Scientist: The target is the ribonuclease P protein component from Planctomycetota.

Target sequence: MVTPGGAGLPRCVRLLRPQDFARVYEHRFSAAEGPIVVYAAPNDEPDGRVRLGLSVSRRVGSAVVRNRWKRRLREAFRTVRGGLPAATDLVVVVRGGMPPAGAEGLSQVGAWLVGLARRVTARRGYAAAGAVPSPRDDRGRGRRR

Starting binder: QEELFLLAGSNYDEDFKNEEEYISEPLKTLASFLKYRGMTLDEINAFIKEHMPSIAEKYDFEIEEDKDGEIVGVRVRKK

Predicted complex (target, then binder):
């Protein structure tokens, strides 16, 4: 049973702000395997955590299919996050297909995440190009009174 | 370093025919996200230019809405 806000990843490892997605896309380092593309950029989180953002296109399928993809990706990320490159923001884009099912499917998605993340972050120039300052501009954040 | 790493990094497959198409999908997703949060097209364009300056310098882009104001695409052309 999935409860609201309680079944997924903790908020601290999720990319939730549009500027976080924009920063990863602006870094422009990516790799693809099978149905997914992984974009990566270094982050400046002091504890070296990896964060995950998901993008599942409407052309992938129905809302049911898209939600299954998101759940599978979050499950796989939770399973493999200790083996992912530290201090990295990942955006995973699904470009088609059905989410791999069952325990074998979970292992497959985990392998894609680890393999793609390592491949992207190992490219020459990745860390040097990642000097784009993290957005710390909160002029757009609501001021609560 | 090199935009070739992005293009040569397996991002061109059957679903992406060129670099412009490869860029348009992330922009469409981002634009939809910002629209849902109540931004106007002008604000979305400004956001992309502010937070993605390298992409904005290299590409012209046009955000496409349907009659209901939903983002249905982002047309991208390399300058």

Every structure and binding outcome here is predicted by computation, not measured.

Suppose the starting binder, our baseline, acquires F47Y, S54T and I55L. Which way would binding move?

Colleague: Sharply downward, most likely. Binder F47, in helix 4, rests against target P18 and Q19, while S54 and I55, in helix 5, hydrogen-bond to target E26. The variant has no reliable placement, and this step cannot single out a swap. The baseline stays.

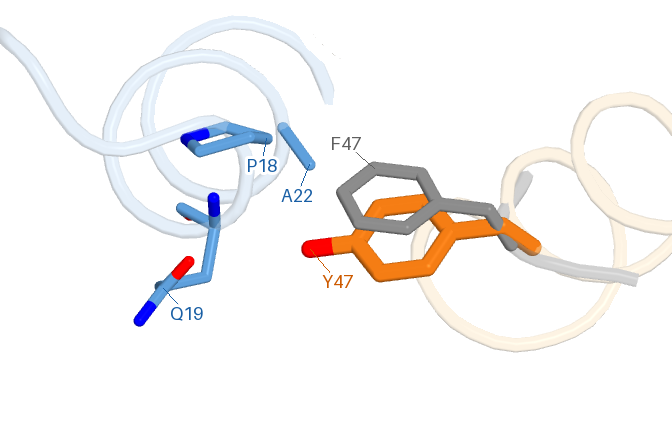
F47Y near target P18, Q19 and A22, with the old side chain gray, the new one orange and target residues blue. The close-ups each come from a single predicted structure, whose polar contacts are dashed; the text goes by what most predictions agree on, which may be fewer bonds.

Scientist: Would you expect F33D to destabilise the complex?

Colleague: No, it likely stabilises it, and joins the baseline. In helix 3, the phenylalanine lies against target P18 and F21, whereas aspartate only grazes P18. Binder I23 gains contact with target R28. Losing hydrophobic contact usually hurts, so the local contacts don't explain this gain.

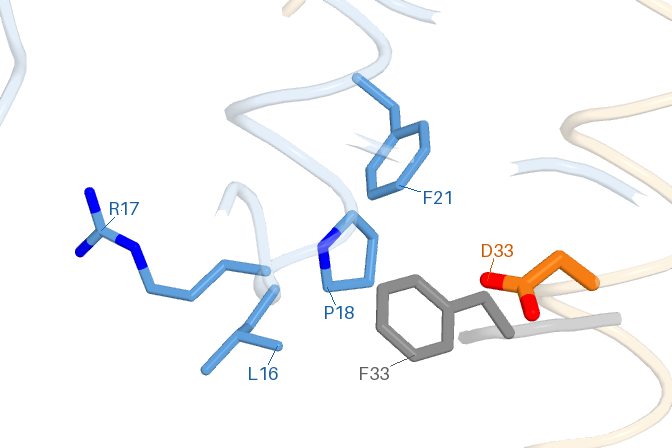
F33D beside target L16, R17, P18 and F21.

Scientist: Should I prioritize a binder with N11F, L30A and M52S?

Colleague: No, predicted binding falls steeply, so we keep the baseline. Binder N11, in helix 2, only skims the target, but L30 in helix 3 and M52 in a loop both cover target A22 and Y25. Shrinking both may strip that hydrophobic patch, though N11F could contribute. No dependable binding arrangement emerges.

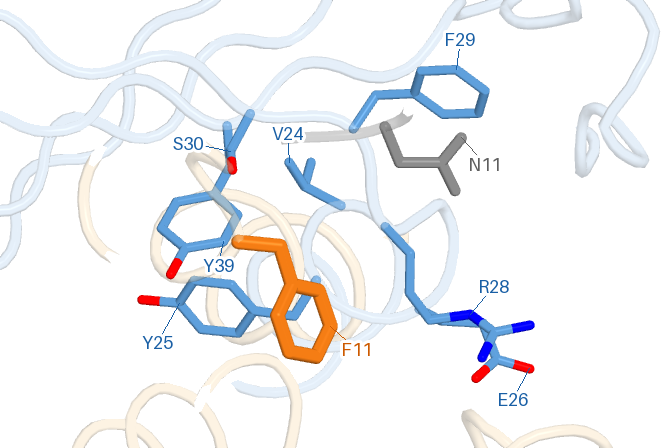
Overlay of N11F near target R28, F29 and S30.

Scientist: Does R37K raise binding?

Colleague: It doesn't; predicted binding is about flat, and R37 stays. This helix 3 arginine hydrogen-bonds to the backbone of target L16 and leans on P18. Lysine keeps the charge but only brushes P18, which suggests the hydrogen bond is dispensable.

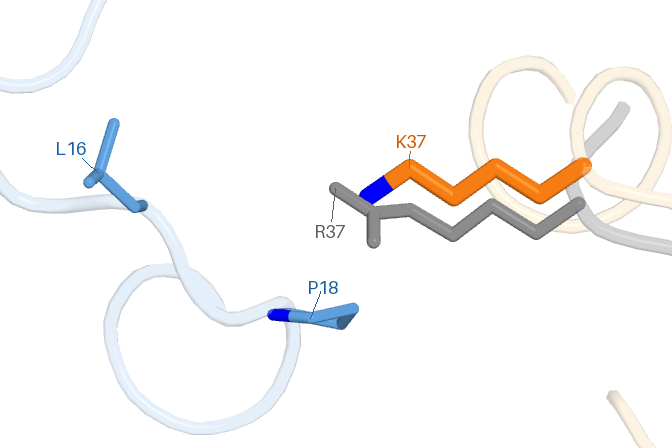
R37K beside target L16 and P18.

Scientist: Predict which way Y12D shifts affinity.

Colleague: Downward; affinity likely drops, so we leave it out. Binder Y12, in helix 2, has no consistent contact with the target. Aspartate comes just within reach of target R28, and the binder repositions. Perhaps the ring supports the binder's own structure, but the contacts don't settle it.

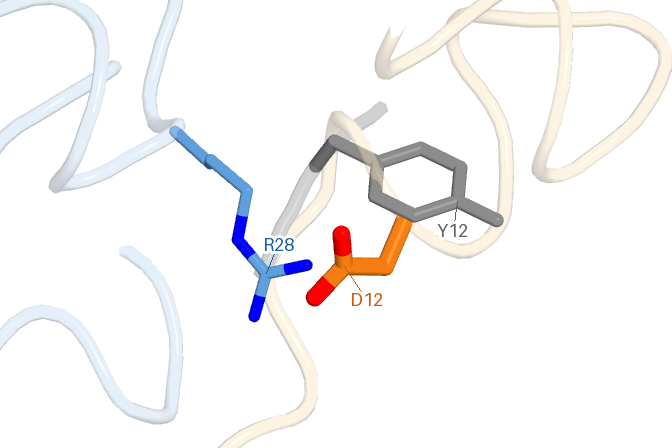
Overlay of Y12D near target R28.

Scientist: If the baseline acquires M52N, where does binding go?

Colleague: Far downward, most likely, so M52 stays. The methionine lies across target A22, Y25 and E26, and with asparagine the binder finds no convincing position. A short polar amide probably cannot replace that long, flexible, hydrophobic chain. This also fits the earlier loss involving serine here.

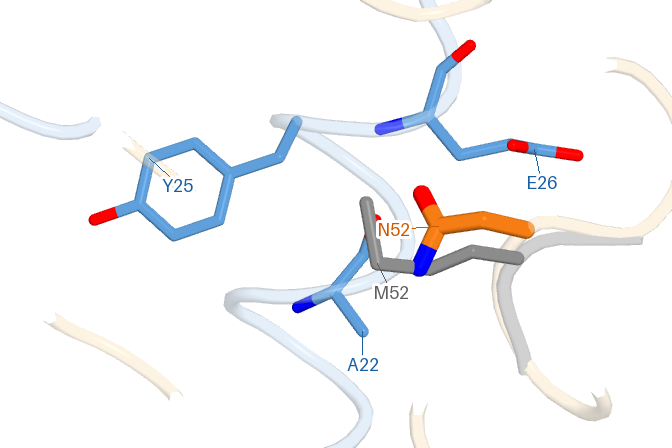
Overlay of M52N at target A22, Y25 and E26.

Scientist: Would K28D, L30Q and E70P together destabilise the complex?

Colleague: Yes, likely severely, and none is kept. Binder K28, in helix 3, sits near the like-charged target R59, so aspartate looks reasonable. But L30Q puts a polar group by target A22 and Y25, and E70P removes a loop's salt bridge to target R58. The variant cannot be placed with confidence, and the effects can't be separated.

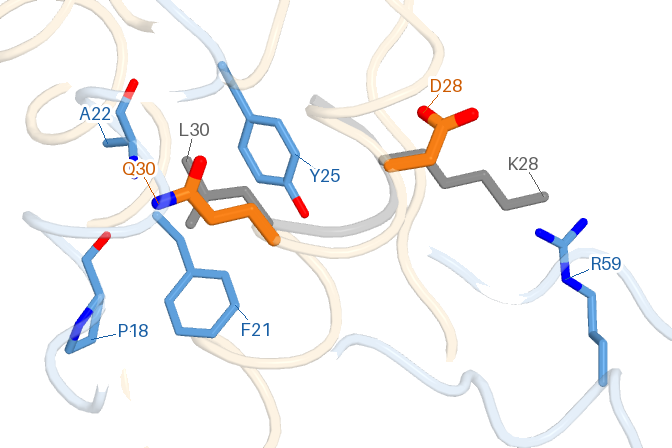
Overlay of K28D and L30Q with target P18, F21, A22, Y25 and R59.

Scientist: Is N11T worth prioritizing?

Colleague: No, predicted binding falls, and the baseline holds. Asparagine lightly touches target F29, S30 and R123. Threonine instead hydrogen-bonds to the backbone of target A32 and rests against E33. Those contacts look better, so they don't account for the decline.

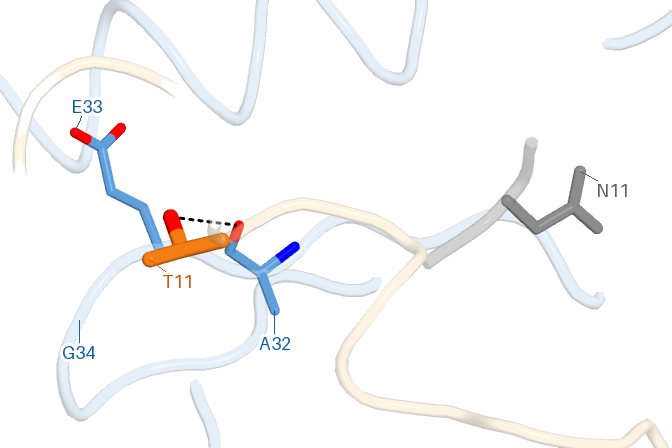
Overlay of N11T near target A32, E33 and G34.

Scientist: Say whether F47Y alone raises binding.

Colleague: It doesn't; it lowers predicted binding greatly, so F47 stays. Tyrosine still meets target P18 and adds hydrogen bonds to Q19, but the binder moves. Binder L30 picks up P18, while I23 loses target R28 and H51 loses Q19. Accommodating the hydroxyl may cost more than its bonds return. This swap could be enough to explain the first step.

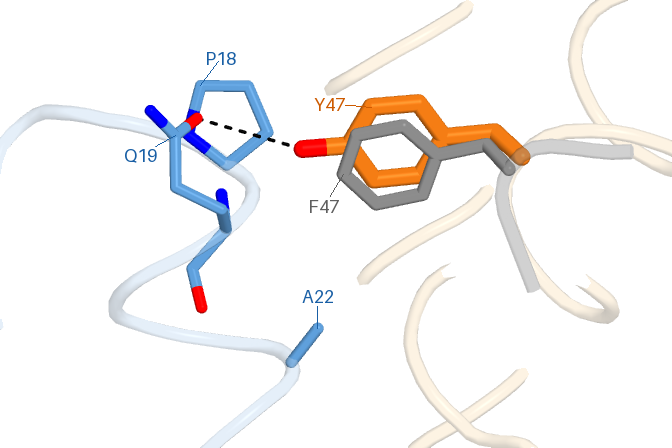
F47Y beside target P18, Q19 and A22.

Scientist: Which way do F16Y, F47L and I55L shift affinity?

Colleague: Downward; affinity likely drops a long way, and we keep none. At binder loop position 16, either ring just brushes target S30 and Y39. L47 retains target P18 but loses Q19. L55 touches target E26 and R28 without the backbone hydrogen bond that I55 makes to E26. The binder resettles, and its R37 leaves P18. No swap can be blamed individually.

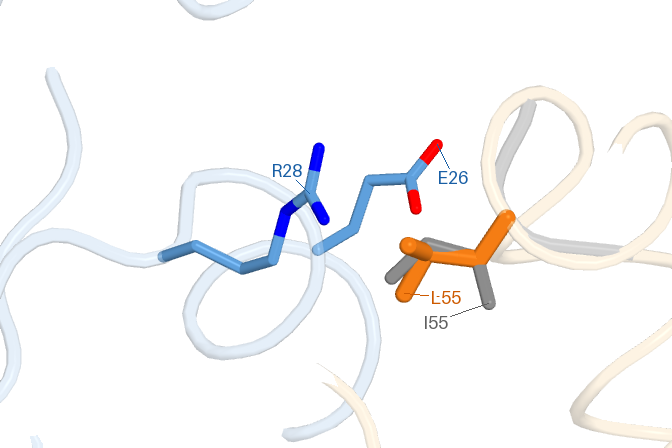
Overlay of I55L beside target E26 and R28.

Scientist: And if the baseline acquires just F47V, how would binding move?

Colleague: Probably nowhere, so the baseline stands. Valine holds target P18 and gives up Q19, and binder R37 again leaves P18 as the binder shifts. Those losses therefore seem insufficient to explain the previous step. Position 47 apparently needs no aromatic ring, though that doesn't clear leucine.

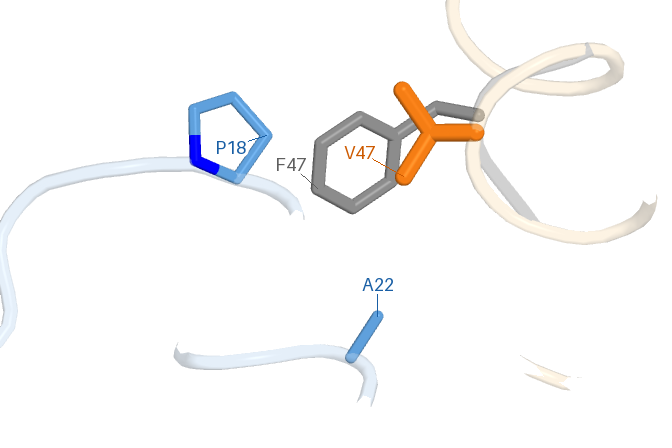
Overlay of F47V near target P18 and A22.

Scientist: Would you expect L34A to destabilise the complex?

Colleague: Yes, it likely does, so L34 remains. This helix 3 leucine presses against target P18, which alanine no longer reaches. Binder F47 gains contact with target A22, apparently without compensating. The proline's nonpolar ring seems to need a longer hydrophobic partner here.

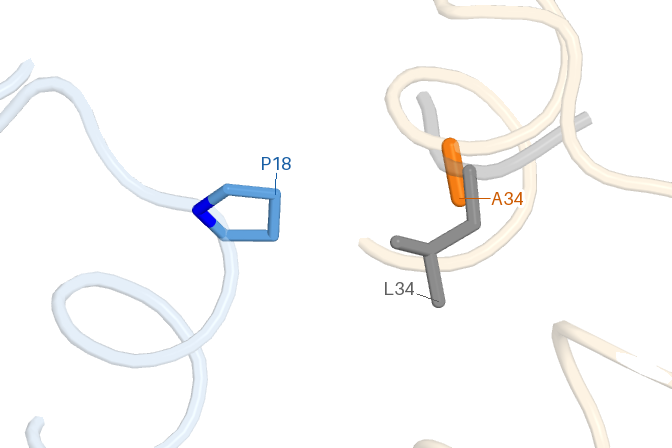
L34A beside target P18.

Scientist: Should I prioritize Y22F, T29N and I55Y together?

Colleague: Yes, predicted binding rises, and all three enter the baseline. In helix 3, F22 gives up tyrosine's hydrogen bonds to the backbone of target R28 and F29, only skimming R28 and S30. N29, like threonine, lightly touches target Y25 and S55, and now V93 too. Y55 trades a backbone hydrogen bond to target E26 for a bond to the backbone of Y25, and lies against Y25 and R28.

Elsewhere, binder D15 gains a hydrogen bond to target R95 and P53 meets E26, while I23 loses R28. Y55's broad ring and hydroxyl plausibly help, but the credit belongs to the set.

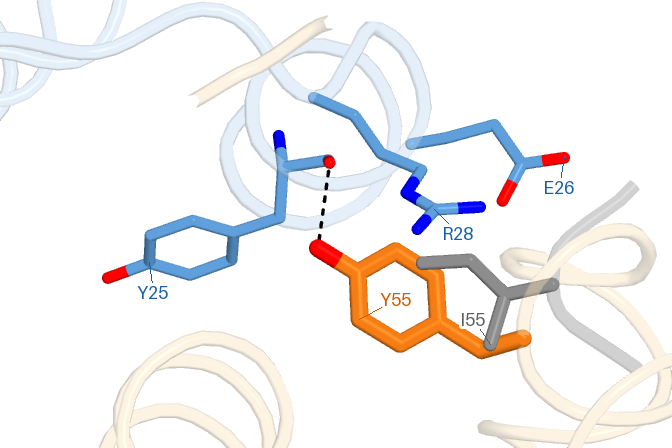
I55Y beside target Y25, E26 and R28.

Scientist: Does combining L4E, S10E and F16A raise binding?

Colleague: It doesn't; predicted binding drops heavily, and the baseline is unchanged. Binder position 4, in helix 1, stays clear of the target either way. In the loops, E10 loses serine's faint contact with target R123, and A16 loses the ring's contact with target V37. The binder also shifts. Lost hydrophobic contact is a possible cause, but so is a disturbed binder fold.

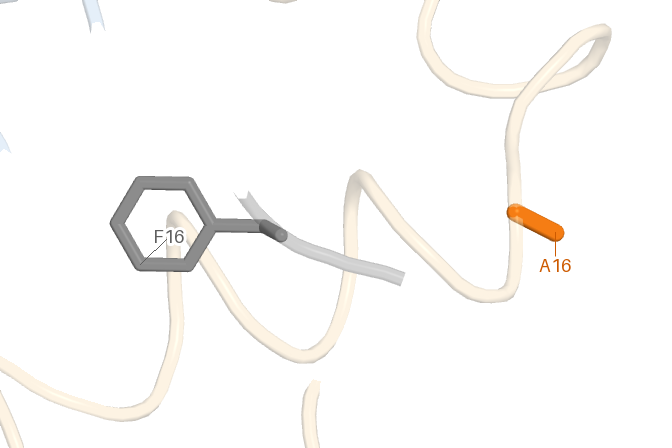
Overlay of F16A, with no target residue close enough to draw.

Scientist: Predict the direction in which K58E shifts affinity.

Colleague: Upward; affinity likely rises, and the baseline takes it. The helix 5 lysine puts a positive charge near target R28, and glutamate forms a salt bridge with that arginine instead. Since this swap comes alone, turning repulsion into attraction is the natural inference.

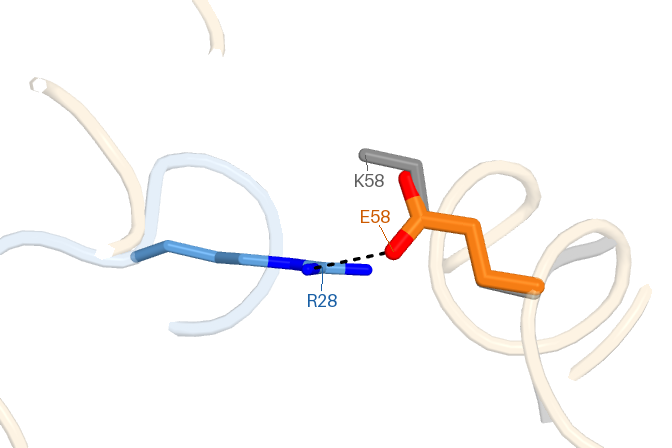
K58E beside target R28.

Scientist: Suppose the baseline acquires P26I, Y36Q and S54R. Which way would binding move?

Colleague: Downward, most likely, so we don't adopt them. In helix 3, I26 meets target Y25 and Y39 as proline does, and position 36 still only grazes target R58. S54 hydrogen-bonds to target E26 and R28 through both side chain and backbone, while R54 retains only the backbone bond to E26.

The binder shifts, with its N11 gaining contacts along target R28 to S30, D15 losing contact with target A32, and Y55 no longer resting on target Y25. Breaking serine's network may be the cause, though that swap isn't isolated.

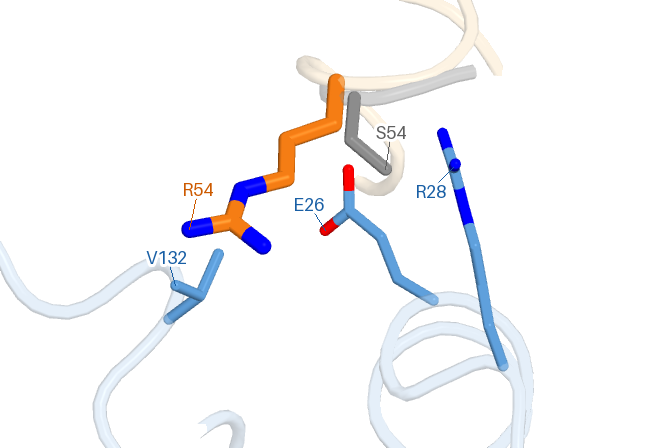
S54R near target E26, R28 and V132.

Scientist: Which design comes out best overall?

Colleague: The one carrying Y22F, T29N, F33D, I55Y and K58E. It is predicted to bind far better than the start, with a confidently modelled interface.

Final binder: QEELFLLAGSNYDEDFKNEEEFISEPLKNLASDLKYRGMTLDEINAFIKEHMPSYAEEYDFEIEEDKDGEIVGVRVRKK

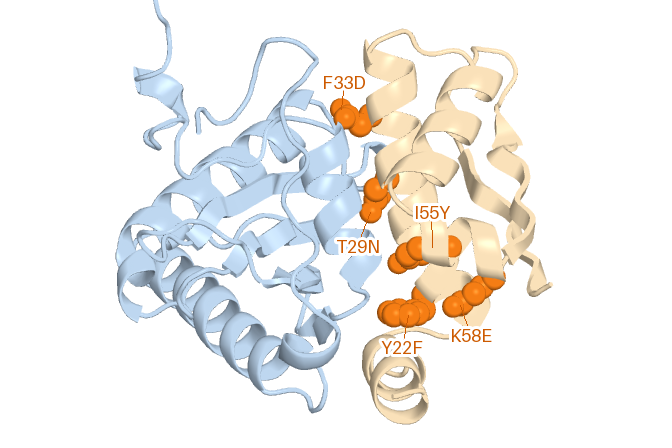
The final complex, with the target pale blue, the binder pale orange and side chains that differ from the start as orange spheres.

Scientist: So what does this target want from a binder?

Colleague: The predictions favor hydrophobic cover over target P18, A22 and Y25, supplied by binder L30, L34, F47 and M52. The evidence is clearest for methionine at 52 and leucine at 34, while 47 accepts phenylalanine or valine. The cover has limits, since position 33 does better with aspartate than phenylalanine.

Around target E26 and R28, they favor an acidic residue at binder position 58. The best design also has a small hydrogen-bonding serine at 54 and tyrosine at 55, although neither is tested alone.

They argue against a short polar residue at binder position 52, alanine at 34, tyrosine at 47, aspartate at 12, threonine at 11 and lysine at 58 facing target R28. An extra hydrogen bond is not reason enough for a swap, since both F47Y and N11T add such bonding and lower predicted binding.